# Nanobody variants against 5-oxoprolinase subunit PxpA

The target is 5-oxoprolinase subunit PxpA from Pseudomonadota: MPNLIPTTQQLHIDLNADLGEGSVNEEAILALVSSANIACGGHTGDERSMRQALHLAKRYGVAVGAHPSFPDREHFGRKPMQMASEQLLHSLQQQIQSLATIAAEVEIPLTHIKPHGALYNQAASDPQLAELIIELILSSGNIYKLFVLAGSKLATRARTAGIDVIEEAFADRRYRRDGSLVPRNMEGAVIEFIPDAIQQSLDLIQTNRIQSIEQEPITMHAQTLCVHGDGAHALSLIRQLKFAFADQQIQIHSYLTSPT

The starting nanobody, numbered sequentially rather than by an antibody scheme, is: QWQLVESGGGLVQAGGSLRLSCTASGFTVSDYFNGWYRQTAGNEREWVALIGRLGNINYADSVKGRFTISRDNAKNTVYLQMNSLKPEDTAVYYCTALGLTSSGDMKQYWGQGTPVTVSS

A model of the two together, with the target as the first chain:
Amino acid sequence: MPNLIPTTQQLHIDLNADLGEGSVNEEAILALVSSANIACGGHTGDERSMRQALHLAKRYGVAVGAHPSFPDREHFGRKPMQMASEQLLHSLQQQIQSLATIAAEVEIPLTHIKPHGALYNQAASDPQLAELIIELILSSGNIYKLFVLAGSKLATRARTAGIDVIEEAFADRRYRRDGSLVPRNMEGAVIEFIPDAIQQSLDLIQTNRIQSIEQEPITMHAQTLCVHGDGAHALSLIRQLKFAFADQQIQIHSYLTSPT
Amino acid sequence: QWQLVESGGGLVQAGGSLRLSCTASGFTVSDYFNGWYRQTAGNEREWVALIGRLGNINYADSVKGRFTISRDNAKNTVYLQMNSLKPEDTAVYYCTALGLTSSGDMKQYWGQGTPVTVSS
């Protein structure tokens, strides 16, 4: 009884999407989300694409961050890559600096870092990669929020280091009972039926719970919700999410406004 | 058992210099992300400088150009050279080390602090 969610408090979530990756829907998605992760030369992107994405985000008032990756254009940063720690850190620093330089010219601040692909997934649990991501953030002056998989060991490790961690959940991905995502290449990893993805998102935001594929509930706290931009129905999902959130009095805004 | 011990604080006139030292025992400083923080009465600790495991260095804007962080691996010691000191630099200075334990947990270690007073 005492743990009821207050009915009079405004619930909040950031809604994030990847940009600068060549999707035909990027501007339409930007009009609907509150933050964006911009590819910055690791898995894709160049000066032209970064500048265009930054201008669009500024036009729509969307918070922006860097989306750095293993430097593997061939596999779009989605395959694990063996690199010396010094080489990887240097590559990530260069990727972030490339975007930061253009962001300064466009006059839009960078607010966060969200690793892409294999880097994101491995850093969630691998302690050595977590330490490298932490050094990246701290050596940049600890001015960036870090997006991490909600409930991951990286969330705890980065918070211990004094990093402002933003825990991320996924509207249309299924979870295992340990809180990890079902691997994308496994059957059932993606929630194709939009009403189910909406219900997962509402359950998360309103109750801090998600059902695992093992049908065991997971407690999960998230400040941002990722909406995938590469699905055939991604735009329809985002529109229906926004409608459902408005109906349930859930405010969409960036983590730049001090959400609790 | 590991320890960080600061030294080199004291009273100095405005415009003067001090060199703070932070010597580690029980672990190797270069395996860790190292930094200096400072604290004035009634306030939270303020970041001053950092040096990463891989040698990356950064400073707070308020000390850029006046303070230099360095590390001497042979002496297992981190330094903060403070030049052109101002009364606003008066604080207790803490060194810190951050890194992974053998169990994979991230942990931050603090020294006891060394007071610095800059008189006008």
């Amino acid at each position: 009884m005492p743990n009821l969610i207050p009915t009079t408090q405004q619930l909040h979530i950031d809604l994030n999407a990847d940009l600068g990756e060549g999707s035909v829907n990027e501007e339409a998605i930007l009009a609907l989300v509150s933050s964006a992760n911009i590819a910055c030369g690791g898995h894709t992107g160049d000066e032209r694409s970064m500048r265009q994405a930054l201008h669009l985000a500024k036009r729509y008032g969307v918070a922006v961050g860097a989306h750095p990756s293993f430097p593997d254009r061939e596999h779009f940063g989605r395959k694990p890559m063996q690199m010396a720690s010094e080489q990887l850190l240097h590559s990530l620093q260069q990727q972030i600096q490339s975007l930061a330089t253009i962001a300064a010219e466009v006059e839009i601040p960078l607010t966060h870092i969200k690793p892409h692909g294999a880097l994101y997934n491995q850093a969630a649990s691998d302690p050595q990669l977590a330490e490298l991501i932490i050094e990246l953030i701290l050596s940049s002056g600890n001015i960036y929020k870090l997006f991490v998989l909600a409930g991951s060991k990286l969330a705890t490790r980065a918070r211990t280091a004094g990093i402002d961690v933003i825990e991320e959940a996924f509207a249309d991905r299924r979870y295992r009972r340990d809180g990890s995502l079902v691997p994308r290449n496994m059957e059932g990893a993606v929630i194709e039926f939009i009403p189910d993805a909406i219900q997962q998102s509402l359950d998360l935001i309103q109750t801090n719970r998600i059902q695992s594929i093992e049908q065991e509930p997971i407690t999960m706290h998230a400040q941002t919700l990722c909406v995938h931009g590469d699905g055939a129905h991604a735009l329809s999902l985002i529109r229906q999410l926004k409608f459902a959130f408005a109906d349930q009095q859930i405010q969409i805004h960036s983590y730049l406004t001090s959400p609790t | 058992q590991w320890q960080l011990v600061e030294s080199g604080g004291g009273l100095v006139q405005a415009g003067g210099s001090l060199r703070l030292s932070c010597t580690a025992s029980g672990f190797t400083v270069s395996d860790y992300f190292n930094g200096w923080y400072r604290q004035t009465a009634g306030n939270e600790r303020e970041w001053v400088a950092l040096i990463g495991r891989l040698g990356n260095i950064n400073y707070a804007d308020s000390v850029k150009g006046r303070f230099t962080i360095s590390r001497d691996n042979a002496k297992n010691t981190v330094y903060l050279q403070m030049n052109s000191l101002k009364p606003e630099d008066t604080a207790v200075y803490y060194c810190t080390a951050l890194g992974l334990t053998s169990s994979g947990d991230m942990k931050q270690y603090w020294g006891q602090g060394t007071p610095v007073t800059v008189s006008s």

All structures and outcomes here are computed predictions of interface quality, and none has been tested by experiment.

1. With Q108R in the binder's CDR3, the modelled interface improves. Q108 only grazes target T160, whereas R108 donates a hydrogen bond to the backbone of target A161, at the end of a helix. Carbonyl groups are often exposed at such a place, and the longer arginine plausibly reaches where glutamine cannot. The pose also shifts, bringing binder L98 against target T160 and giving binder N56 a backbone hydrogen bond with target E135. This mutant becomes the template, the design on which further mutations are made and judged.

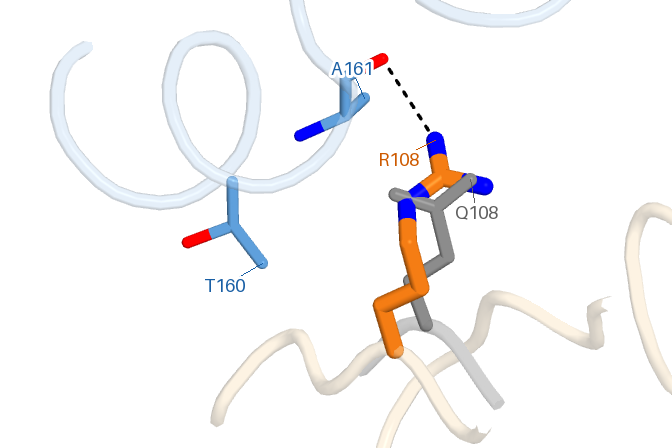
Q108R beside target T160 and A161, with the old side chain in gray, the new one in orange and target residues in blue. In every panel, a dashed line is a polar contact in that particular model; the text follows the consensus of the predictions, so the two can differ.

2. The modelled interface deteriorates with L98F, also in CDR3. Leucine rests against target T160 and A161; phenylalanine keeps A161 but exchanges T160 for L138. Hydrogen bonds appear elsewhere, between binder L100 and target E131 and between binder R108 and the backbone of target T160, so the contacts alone do not explain the decline. The rigid ring may simply fit less well, and the template keeps L98.

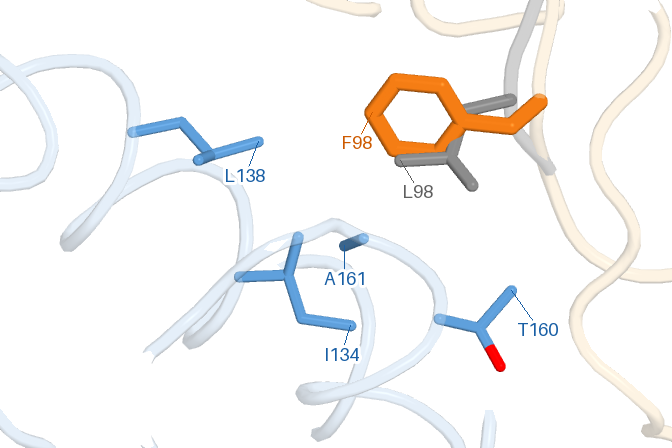
L98F with target I134, L138, T160 and A161.

3. L100F makes the modelled interface deteriorate sharply. In the template, this CDR3 leucine lies against P127 and E131, a turn apart on a target helix. The mutant cannot be placed on the target with confidence, so its contacts are unknown. Both side chains are hydrophobic, which suggests that size or shape is what matters here. L100 stays.

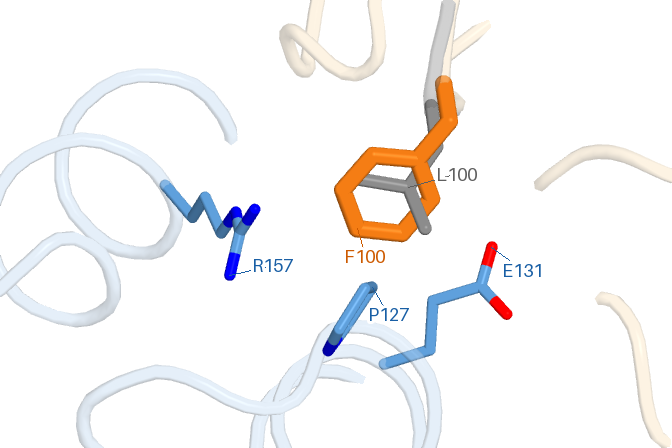
L100F with target P127, E131 and R157.

4. When CDR3 carries G104Y, the modelled interface deteriorates greatly. G104 forms a backbone hydrogen bond with target R157, while Y104 lies against target R209 in a shifted pose. Binder F33 loses its contacts with target E131 and I134, and binder N56 loses its backbone bond with target E135. A bulky side chain seems incompatible with the way this loop approaches R157, and the mutation is dropped.

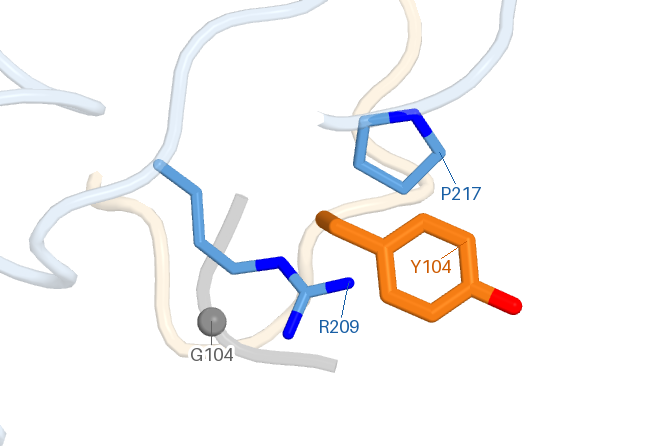
G104Y near target R209 and P217, with the template superimposed on the mutant's pose.

5. M106T brings a steep deterioration of the modelled interface. The CDR3 methionine stretches across target R157 and T160, and with threonine no reliable pose emerges. Threonine is shorter, more polar and branched close to the backbone, so it probably cannot cover the same stretch of helix. The template retains M106.

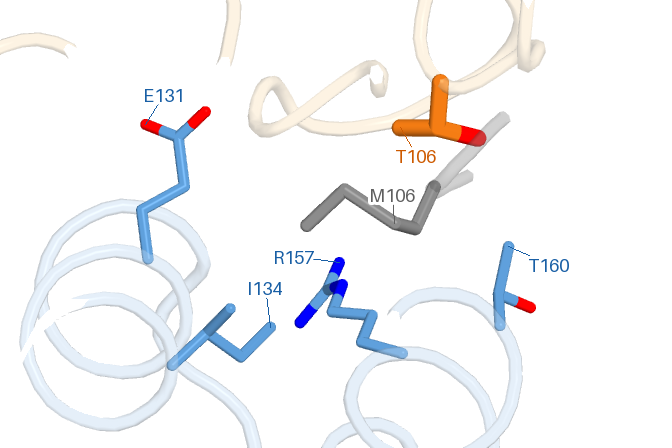
M106T, overlaid on the template's pose, with target E131, I134, R157 and T160.

6. With F33Y+L98N+G104A, the modelled interface deteriorates severely. In the template, F33 of CDR1 sits on target E131, I134 and E135, binder L98 meets target T160 and A161, and binder G104 bonds to target R157. The mutant has no dependable placement. It adds polarity at two nonpolar contacts and restricts a flexible backbone position; any of these changes could be responsible, and none is kept.

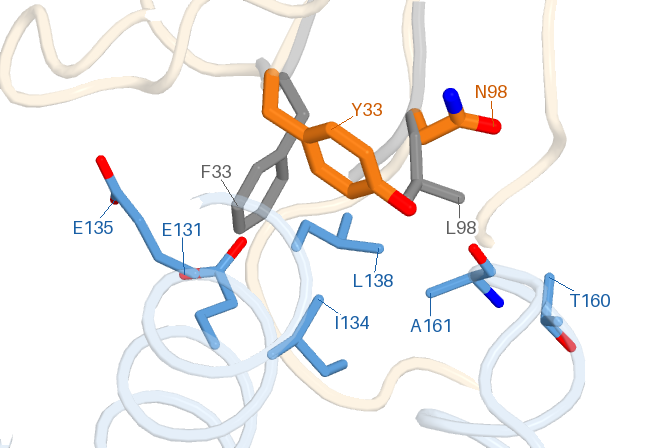
F33Y and L98N, overlaid on the template's pose, with target E131, I134, E135, L138, T160 and A161.

7. G52T+R53Y+N56S alters CDR2, and the modelled interface improves. G52 hardly reaches target E135, but T52 both presses against it and forms a hydrogen bond to it. Y53 lies against target E131 and E135, giving up the arginine's salt bridge with the former and backbone bond with the latter. S56 stays in contact with target S139 but lacks the asparagine's hydrogen bonds to target Q93 and E135. Elsewhere, binder L100 gains target Q128, while binder L54 loses target S85, L89 and its backbone bond with E135. The threonine's hold on E135 may outweigh these losses, although the three mutations cannot be credited separately. All three pass into the template.

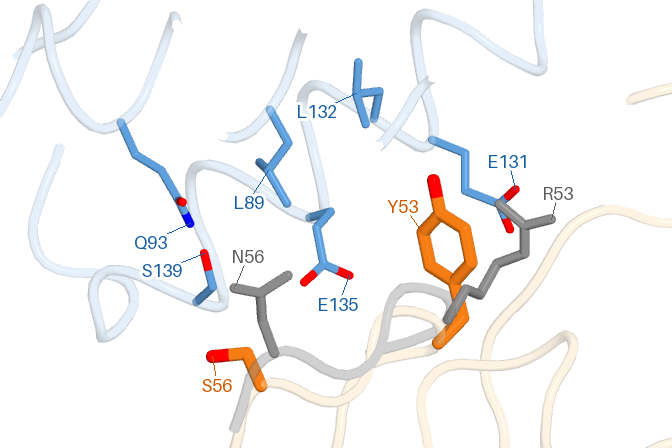
N56S and R53Y with target L89, Q93, E131, L132, E135 and S139.

8. For L98I+K107N+R108Y in CDR3, the modelled interface deteriorates markedly. The template's L98 contacts target T160 and A161, its K107 only brushes T160, and its R108 bonds to the backbone of A161. The mutant's pose is too uncertain to interpret. Losing the arginine or moving the branch point at position 98 seems a likelier cause than replacing the peripheral lysine, but the effects are not isolated. The template is unchanged.

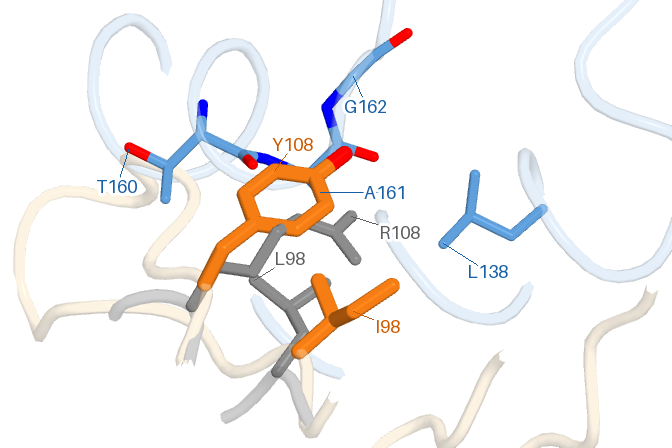
L98I and R108Y, overlaid on the template's pose, with target L138, T160, A161 and G162.

9. Y53L improves the modelled interface. Tyrosine leans on target E131 and E135; leucine keeps the contact with E131 and forms a backbone hydrogen bond with E135. Next to it, binder L54 regains its own backbone bond with E135, and binder T52 now reaches target L138. The smaller side chain apparently lets CDR2 settle around the glutamate, whose carboxylate is a natural acceptor for backbone amides. L53 joins the template.

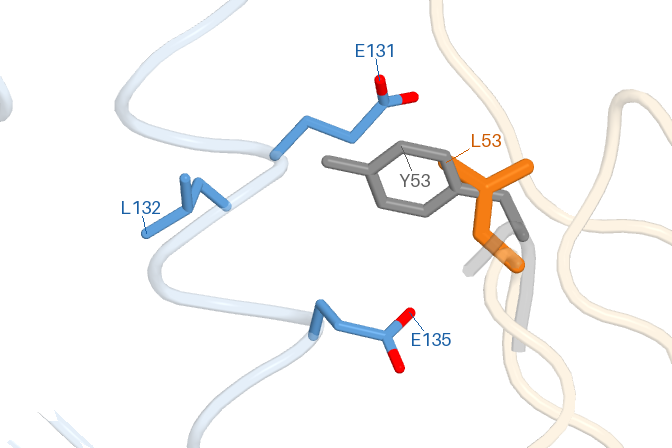
Y53L with target E131, L132 and E135.

10. Under L98S, the modelled interface deteriorates sharply. The leucine's contacts with target T160 and A161 disappear, and the nanobody adopts a different pose in which S98 touches target P195. A small polar residue presumably offers too little nonpolar surface to hold CDR3 at the original site. Together with L98F, this points to a position suited to a medium-sized aliphatic side chain, and L98 remains.

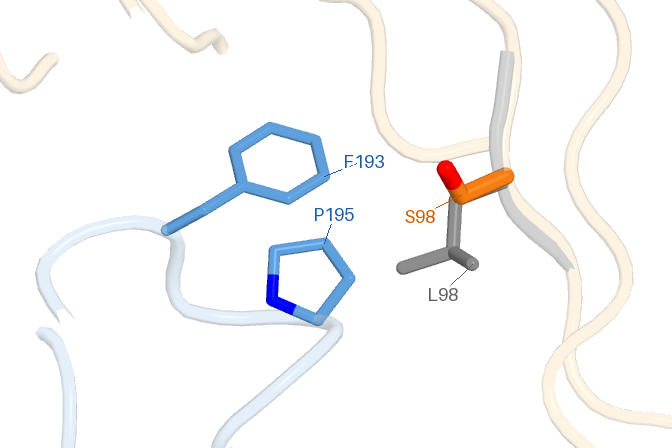
L98S near target F193 and P195, with the template superimposed on the mutant's pose.

11. L53Y+L98F+L100E causes a large deterioration of the modelled interface. The three template leucines together engage target P127, E131, E135, T160 and A161. The mutant docks differently, with Y53 hydrogen-bonded to target R78, F98 against target H75 and E100 in a backbone bond with target N185. Y53 and F98 each fare worse than leucine in single comparisons, and E100 would bring a negative charge close to target E131 in the original pose. All three may contribute, and none is carried forward.

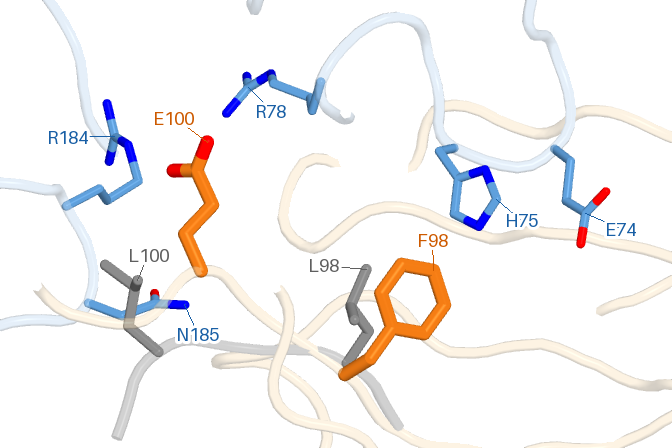
L100E and L98F near target E74, H75, R78, R184 and N185, with the template superimposed on the mutant's pose.

12. The modelled interface deteriorates greatly with T52S+L53R+S56I in CDR2. S52 preserves the hydrogen bond to target E135 but, lacking the threonine's methyl group, no longer fits closely against target E135, L138 and S139. R53 restores the salt bridge with target E131, yet both it and binder L54 lose their backbone bonds with E135. I56 touches target S139, as serine does. The blame cannot be assigned to one mutation, but the salt bridge evidently does not make up for the other changes. The template stands.

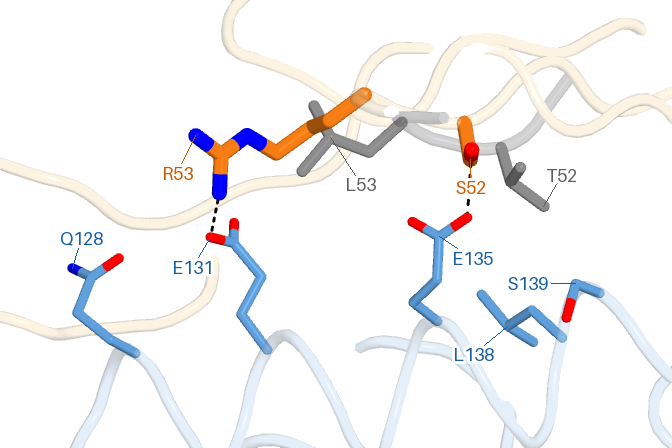
T52S and L53R with target Q128, E131, E135, L138 and S139.

13. G104R leads the modelled interface to deteriorate severely. Glycine supplies the backbone bond with target R157, whereas the arginine mutant yields no trustworthy pose. Repulsion from R157 is possible, but uncharged tyrosine also does badly here, so a need for glycine's small size or backbone freedom is the more general inference. G104 is retained.

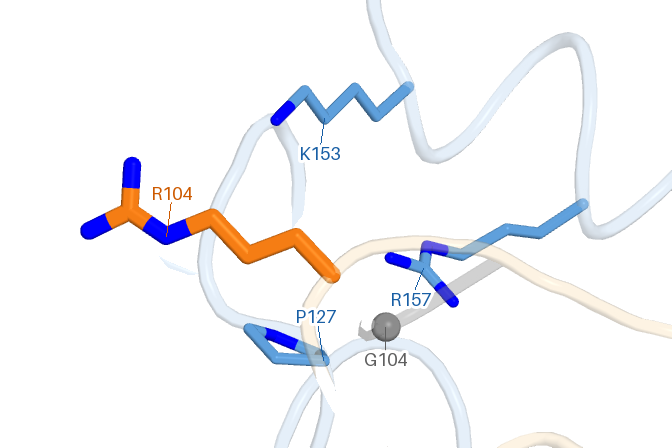
G104R with target P127, K153 and R157.

14. With F33D+S56T+L98I, the modelled interface deteriorates steeply. In the template, F33 covers target E131, I134, E135 and L138, S56 touches target S139, and L98 rests on target T160 and A161. The mutant cannot be positioned reliably. Aspartate would replace a broad ring with a negative charge near two glutamates, which makes it a plausible cause, though the other mutations may share responsibility. The set is not adopted.

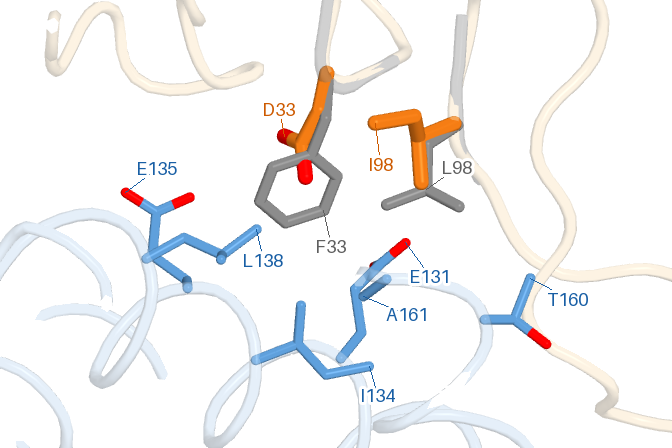
F33D and L98I, overlaid on the template's pose, with target E131, I134, E135, L138, T160 and A161.

The best design of the series is mutant 9, which differs from the start by G52T+R53L+N56S+Q108R. Its modelled interface is far better than the starting one and is predicted with confidence.

Its sequence is: QWQLVESGGGLVQAGGSLRLSCTASGFTVSDYFNGWYRQTAGNEREWVALITLLGSINYADSVKGRFTISRDNAKNTVYLQMNSLKPEDTAVYYCTALGLTSSGDMKRYWGQGTPVTVSS

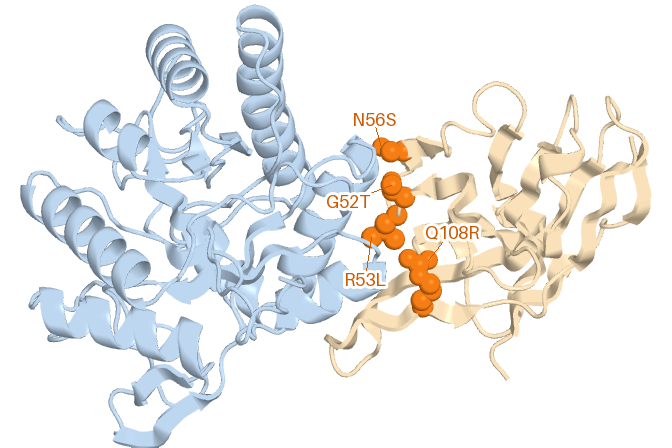
The whole final complex, with the target in pale blue, the binder in pale orange and the side chains that differ from the start as orange spheres.

The predictions favor a binder that covers two helical stretches of PxpA, P127 to S139 and R157 to A161, with closely fitted nonpolar side chains and hydrogen bonds that often involve backbone. On the first stretch, binder F33 provides a broad aromatic surface, flanked by binder L50 on target L138 and binder L100 on target P127 and E131. CDR2 does best when it gathers around target E135, with threonine at 52, leucine at 53 and backbone bonds from 53 and 54. Binder S56 lies on target S139, and binder N58 bonds to the backbone of target L138.

On the second stretch, the predictions favor a binder with leucine at 98, a long flexible methionine at 106, glycine at 104 beside target R157, and arginine at 108 to reach the backbone of target A161. They disfavor phenylalanine at 98 or 100, short polar residues at 98 or 106, and bulk at 104. On the weaker evidence of combined mutations, they also argue against placing acidic residues near target E131 and E135, and against trading the close fit around E135 for a salt bridge to E131.